Scientist: An arginine stands out from one of the target's helices, beside a stretch of valines and a methionine. The protein is a Bacillales relative of methylated-DNA-protein-cysteine methyltransferase, and the binder is a 65-residue minibinder.

The target sequence is MEDFTERVVTILKEVPAGTVASYGQIARLAGNPRAARQVARVLHSMSRKHGIPWHRIVSAKGEIVIRNGEAAFEQEERLLEEGVPVIAGKRVDMERYKWDPGNDELPPHTR

The starting binder is MTRFEVIMENIFALDDKMERKGYSDKEIDAAVARFSLLMKSAIAANPNITPEELEKIAEDFVRRQ

A model of the two together, with the target as the first chain:
């Protein structure tokens, strides 16, 4: 659990501006592919206060799924500010904007 | 461990415990929301609260679930 928590935090901080990742992608990279819902709960509950790029994390289909309307609106605004369009207020084109840590979008220290 | 890491670790623990006890996703979501408000309140009441002090409050909440 402690190692997983540290891995989740590290991975979240590495998602570049202008990209998005899914909750499942974060869970898999952190070493527990079954923990996507758990990652979502953490991000929805606390990350707004702690400088984590929670707004870059969406569902596997690219949807904004936070139920709190103020948080959902903030997520959309922050994505738009980073050049990631949000279609109909809820969906990101994952084919275009999904973070691919195996290419130039990886943080430099991971290359 | 930081206060942020204390909170995150205990949300994972709460989630895992409630899943094993058969709670629904809705029930777990509600418990996590209550936990998060508790953490916010504890820090507001004592902005200098240490991670150890915060962890005790967090662990007590998780134990009662």
């Amino acid at each position: 659990m402690e190692d997983f928590t540290e891995r989740v935090v590290t991975i979240l901080k590495e998602v570049p501006a202008g990209t998005v990742a899914s909750y499942g992608q974060i869970a898999r990279l952190a070493g527990n592919p079954r923990a996507a819902r758990q990652v979502a709960r953490v991000l929805h509950s606390m990350s707004r206060k702690h400088g984590i790029p929670w707004h870059r994390i969406v569902s596997a289909k690219g949807e904004i799924v936070i139920r709190n309307g103020e948080a959902a609106f903030e997520q959309e605004e922050r994505l738009l500010e980073e050049g990631v369009p949000v279609i109909a207020g809820k969906r990101v084109d994952m084919e275009r904007y999904k973070w691919d840590p195996g290419n130039d979008e990886l943080p430099p220290h991971t290359r | 461990m930081t206060r942020f890491e204390v909170i995150m670790e205990n949300i994972f623990a709460l989630d895992d415990k409630m899943e094993r006890k058969g709670y629904s996703d809705k029930e777990i979501d509600a418990a996590v929301a209550r936990f998060s408000l508790l953490m916010k309140s504890a820090i507001a009441a004592n902005p200098n609260i240490t991670p150890e002090e915060l962890e005790k409050i967090a662990e007590d909440f998780v134990r009662r679930q």

Colleague: Every structure and every shift in binding here is a computed prediction, unconfirmed by measurement. Each design makes changes to the parent, meaning the best binder so far.

Scientist: What verdict would you give F4->M with D15->L, both in the binder's first helix?

Colleague: Very favourable; predicted binding goes up sharply. The start has no reliable docked position, but now M4 nestles against target M46, H50 and I52, while L15 lies along target Q38 and R41. Flexible methionine and nonpolar leucine plausibly suit these surfaces, though neither can be credited alone. This becomes the parent.

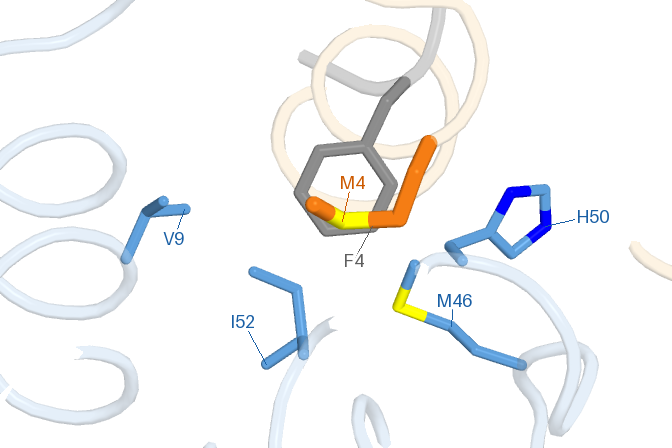
F4->M near target V9, M46, H50 and I52, with the old side chain gray, the new one orange and target residues blue. Dashes in these pictures mark polar contacts in a single prediction; the description keeps to bonds found in a majority of the models.

Scientist: Does E9->R, in the same helix, represent an improvement?

Colleague: Yes, a large predicted improvement. E9 only touches target T5. R9 keeps that contact and forms salt bridges with target D3 and E6, so the gain probably comes from facing an acidic patch with the opposite charge. Binder F12 loses its contact with target T5, and binder E19 its packing against target Q38, but R9 carries forward.

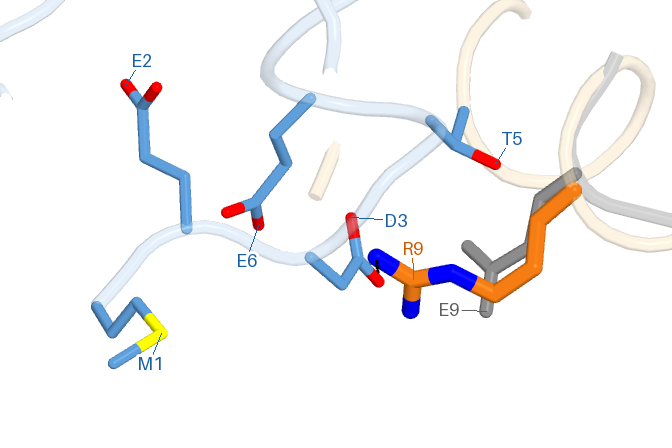
E9->R beside target D3, T5 and E6.

Scientist: Would M4->Q with I28->V, in the second helix, be expected to raise or lower binding?

Colleague: Lower it, most likely by a lot. In the parent, M4 reaches target V9, M46, H50 and I52. Q4 hydrogen-bonds to the H50 backbone and still touches I52, but gives up V9 and M46. V28, like I28, meets target R41. Lost nonpolar contact at position 4 is a plausible cause, though the shorter valine may contribute.

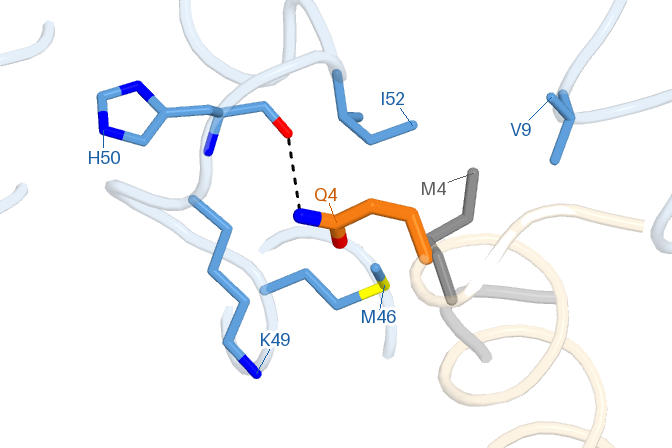
M4->Q among target V9, M46, H50 and I52.

Scientist: Does F12->L, in the first helix, cost us anything?

Colleague: Yes, much of the predicted binding is lost. The parent's F12 sits among target F4, Q38, V39 and V42, and with leucine the binder has no dependable placement. Both side chains are hydrophobic, which suggests that the ring's size and flat shape matter.

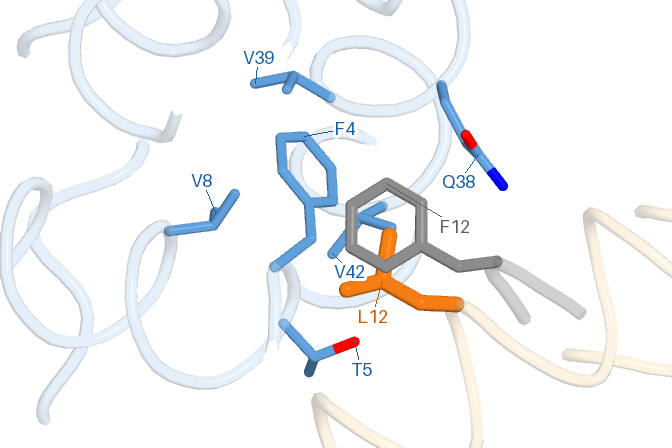
F12->L facing target F4, Q38, V39 and V42.

Scientist: Rate I11->M with I28->L, one in each helix: helps, hurts, or neutral?

Colleague: It plainly helps, by prediction. I11 touches target V42 and M46, and the longer M11 adds S45. L28 rests against target R41, as I28 does. Elsewhere, binder E19 regains its packing against target Q38, and binder S36 hydrogen-bonds to target S45. Methionine's reach may improve the fit, but the credit belongs to the pair. Both join the parent.

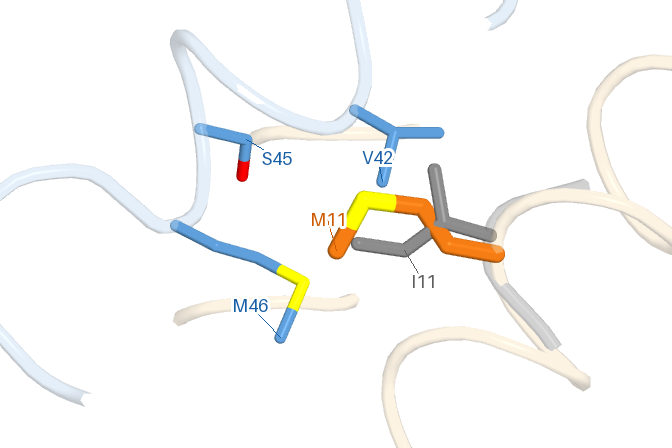
I11->M beside target V42, S45 and M46.

Scientist: Tell me whether M4->D with F12->L leaves binding better or worse.

Colleague: Worse, in the model. D4 hydrogen-bonds to target H50 and the G51 backbone, but abandons V9, M46 and I52. L12 keeps target V42 and touches T5 and V8 in place of F4, Q38 and V39. Binder R9 loses its salt bridge to target D3, while binder E5 gains one to target K13. The new polar bonds apparently don't repay the losses. The contacts don't explain why this pair suffers less than F12->L alone does in the earlier parent.

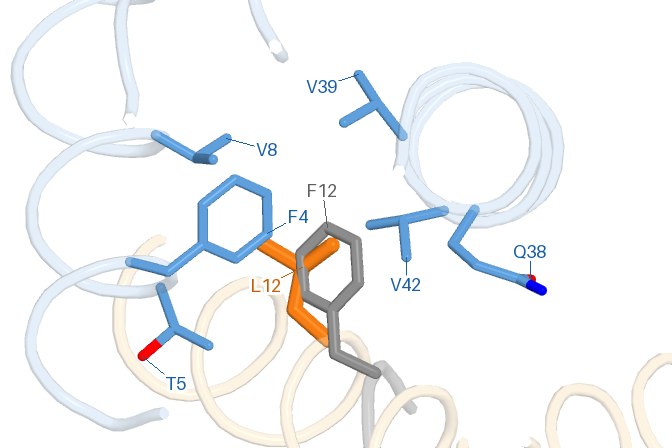
F12->L near target F4, T5, V8, Q38, V39 and V42.

Scientist: What's your verdict on F12->D?

Colleague: Strongly unfavourable; predicted binding goes down, and no convincing complex emerges. A short, charged side chain replaces the ring that meets target F4, V39 and V42. Burying a carboxylate there would strip away its water with little in return.

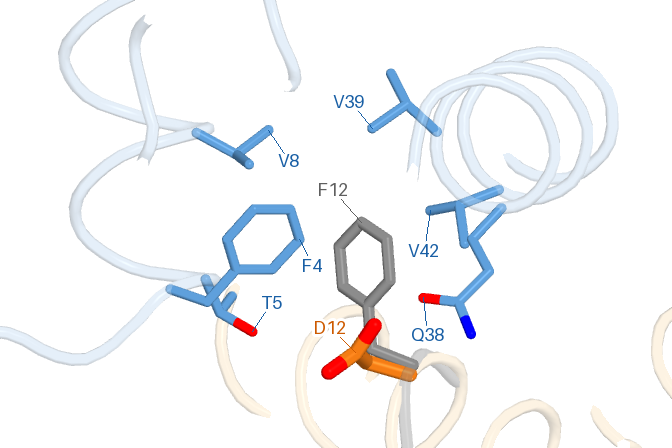
F12->D laid onto the parent's pose, near target F4, Q38, V39 and V42.

Scientist: Is F12->S with S36->G an improvement?

Colleague: No, a large predicted regression, with the docking left uncertain. Serine is probably too small and polar for the ring's place. Glycine removes the second helix's hydroxyl that bonds to target S45, and may loosen that helix. This design can't separate those effects.

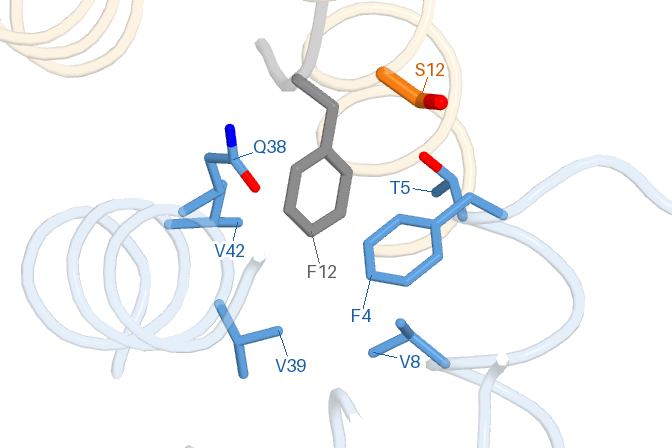
F12->S facing target F4, Q38, V39 and V42.

Scientist: Should M11->W with L28->K raise or lower binding?

Colleague: Lower it steeply, most likely; the model settles on no pose. Tryptophan may be too bulky where M11 fits against target V42, S45 and M46. Lysine puts a positive charge where L28 touches target R41, itself positive. Either could be responsible.

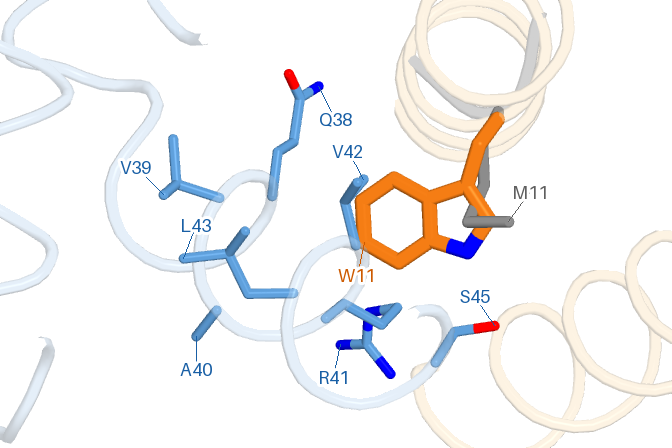
M11->W laid onto the parent's pose, near target R41, V42 and S45.

Scientist: Is there a cost to F12->G with L15->M?

Colleague: Yes, a heavy loss of predicted binding, and the placement becomes unreliable. Glycine leaves nothing to fill the ring's space. Methionine is a milder replacement for L15, which lies along target Q38 and R41, but I can't judge it separately when losing F12 could account for everything.

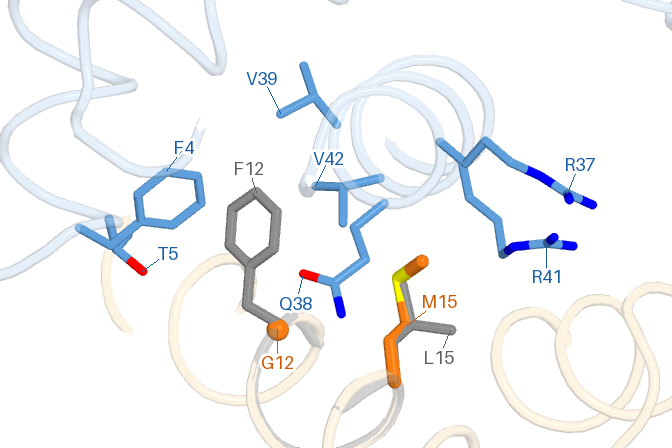
F12->G and L15->M laid onto the parent's pose, near target F4, Q38, V39, R41 and V42.

Scientist: How do you rate R9->F with F12->V?

Colleague: It hurts badly in the prediction, leaving no trustworthy complex. Phenylalanine at position 9 cannot make arginine's salt bridges to target D3 and E6, and valine at 12 offers much less surface than the ring. A new aromatic one helical turn away doesn't appear to compensate.

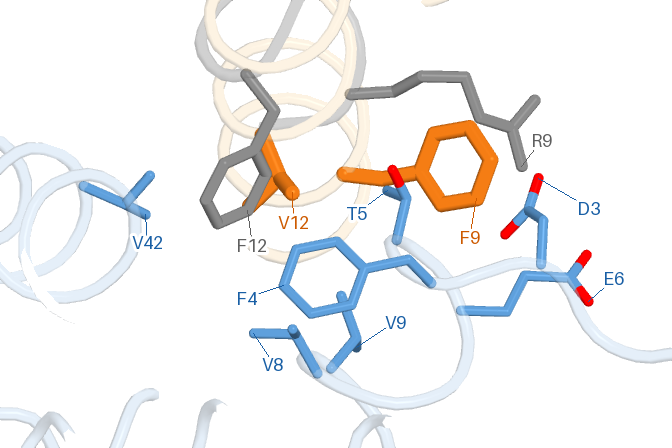
R9->F and F12->V near target D3, F4, E6 and V42.

Scientist: Better or worse with R3->K and M4->S, near the binder's N-terminus?

Colleague: Much worse, as modelled. Neither R3 nor K3 has a lasting target contact. S4 only grazes target M46, K49 and H50, where methionine fits snugly, and binder M11 also loses target M46. Binder M8 picks up target I52, and binder E5 reaches target V9 and K13, apparently without making up the difference. The small serine is the likelier cause.

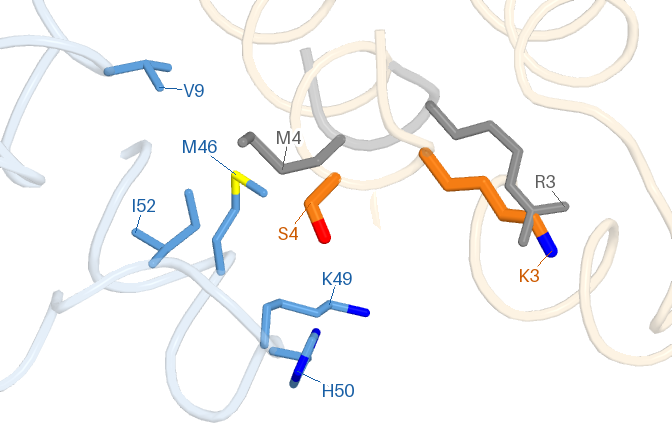
R3->K and M4->S, with target V9, M46, K49, H50 and I52.

Scientist: And the verdict on R9->N with F12->H?

Colleague: Very unfavourable; predicted binding falls and the pose is unresolved. Asparagine is too short and uncharged to reproduce the salt bridges to target D3 and E6. Histidine keeps a ring, but a smaller, more polar one, probably a poor match for the target's valines. Their shares of the loss are unknown.

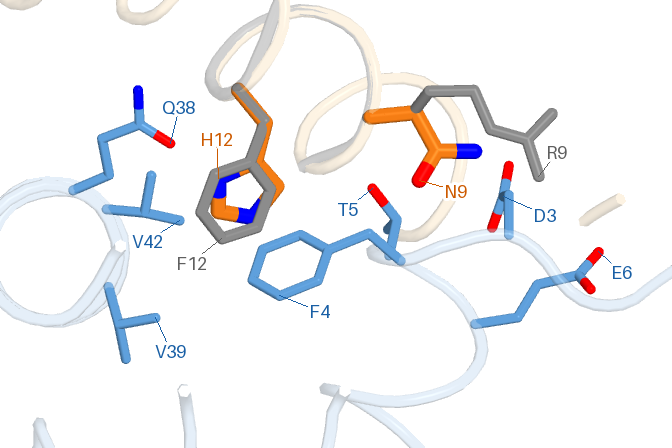
R9->N and F12->H laid onto the parent's pose, near target D3, F4, E6, V39 and V42.

Scientist: Does M4->I with E19->T, at opposite ends of the first helix, improve things?

Colleague: No, a plain predicted regression. I4 keeps target H50 and I52 but misses V9 and M46, suggesting that methionine's length counts as well as its greasiness. T19 retains glutamate's hydrogen bond to target Q38 without the accompanying packing. The bond between binder S36 and target S45 also disappears, so several small losses may add up.

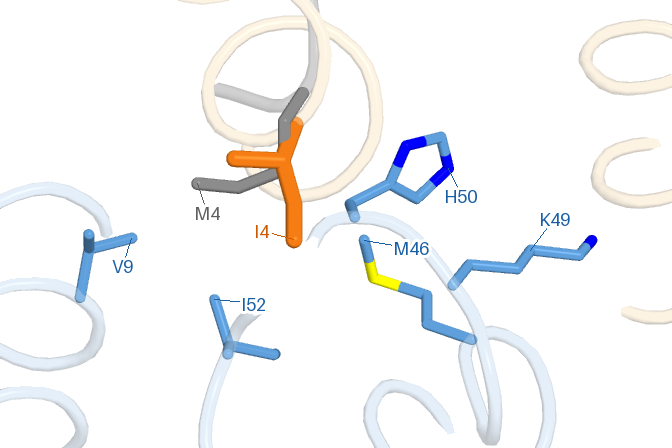
M4->I among target V9, M46, H50 and I52.

Scientist: Which way would M4->Q with E19->K move binding?

Colleague: Far down, most likely, with no credible docking. Glutamine again puts a polar tip at methionine's largely nonpolar site. Lysine reverses the charge of the side chain that bonds to target Q38, close to target R37 and R41, so repulsion could contribute.

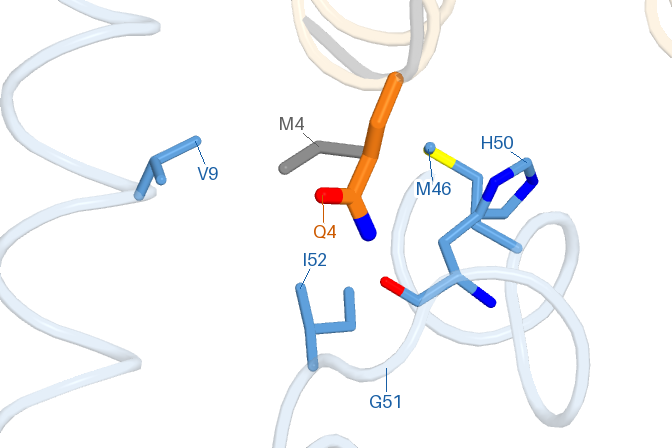
M4->Q laid onto the parent's pose, near target V9, M46, H50 and I52.

Scientist: Do we give up anything with D16->S and D29->Y, one in each helix?

Colleague: Yes, a great deal of predicted binding, along with a well-defined pose. D16 only brushes target Q38, whereas D29 forms a salt bridge with target R41 that tyrosine cannot. I suspect position 29 more, though it isn't isolated.

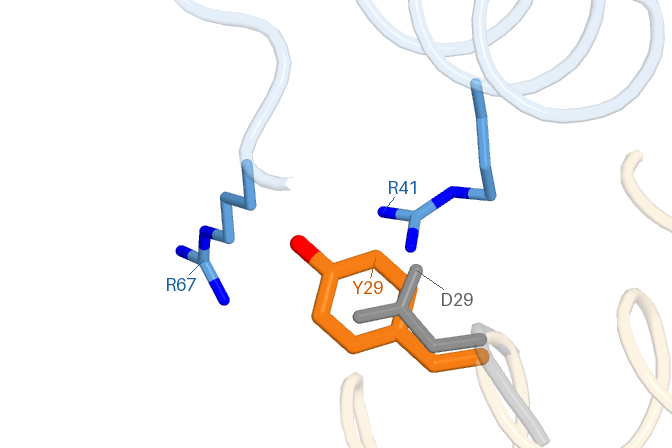
D29->Y laid onto the parent's pose, near target R41 and R67.

Scientist: Does E19->D with D29->I help, hurt, or neither?

Colleague: It hurts greatly, according to the model, which cannot place the binder reliably. Aspartate keeps the charge at 19 but may fall short of target Q38. Isoleucine removes the salt bridge to target R41. Both designs lacking D29 fare poorly, which points to that bridge without proving it.

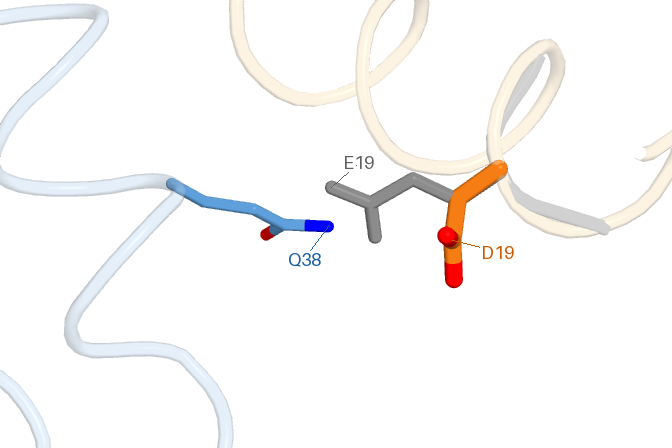
E19->D laid onto the parent's pose, beside target Q38.

Scientist: Does D16->G leave binding better or worse?

Colleague: Neither; predicted binding looks about equal. Aspartate and glycine both make only glancing contact with target Q38. This side chain seems dispensable, which strengthens the suspicion that D29->Y causes the loss when paired with D16->S. The parent stays.

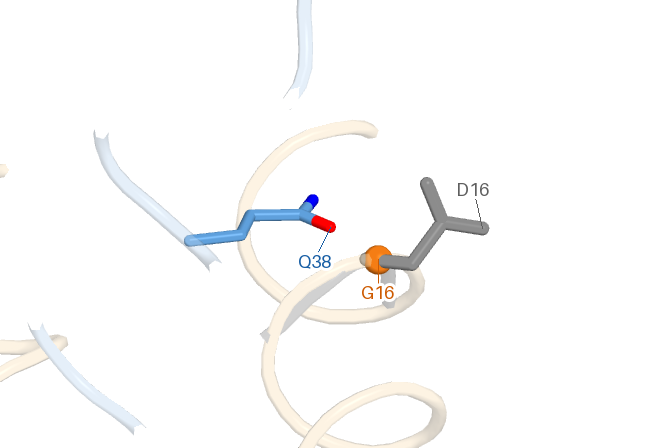
D16->G beside target Q38.

Scientist: So which design is best overall?

Colleague: The one carrying F4->M, E9->R, I11->M, D15->L and I28->L. It is predicted to bind far better than the start, with a confidently modelled interface.

Its sequence is MTRMEVIMRNMFALLDKMERKGYSDKELDAAVARFSLLMKSAIAANPNITPEELEKIAEDFVRRQ

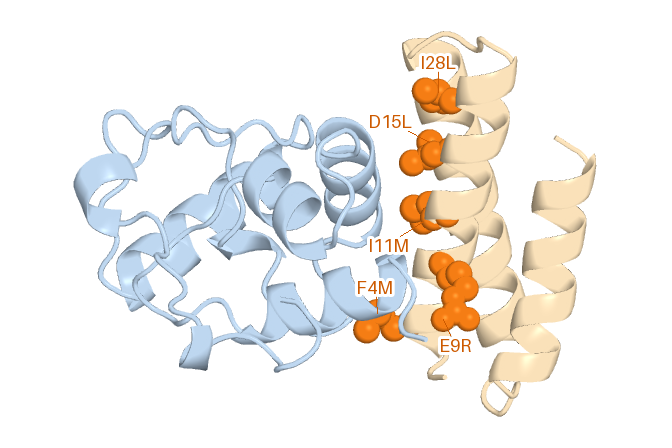
The whole final complex, with the target pale blue, the binder pale orange and side chains that differ from the start as orange spheres.

Scientist: What does this target want from a binder?

Colleague: The predictions favor a nonpolar stripe on the first helix, flanked by complementary charges. Phenylalanine at 12 fits among target F4, Q38, V39 and V42, and every design replacing it falls behind. Position 4 favors a long, flexible hydrophobe that reaches target V9, M46, H50 and I52. Binder M11 and L15 continue the stripe, supported by I7 and M8, which no design varies.

At one edge, arginine at 9 pairs with target D3 and E6. At the other, target R41 is surrounded by binder L15, L28 and V32 and the acids D25 and D29, with D25 also bridging to target R37. Binder E19 and S36 add hydrogen bonds to target Q38 and S45, while position 16 appears tolerant.

The predictions argue against smaller or polar residues at 12, and short, branched or polar ones at 4. With less certainty, since those changes come in pairs, they also discourage a bulky ring at 11, positive charge at 19 or 28, and removing the acid at 29.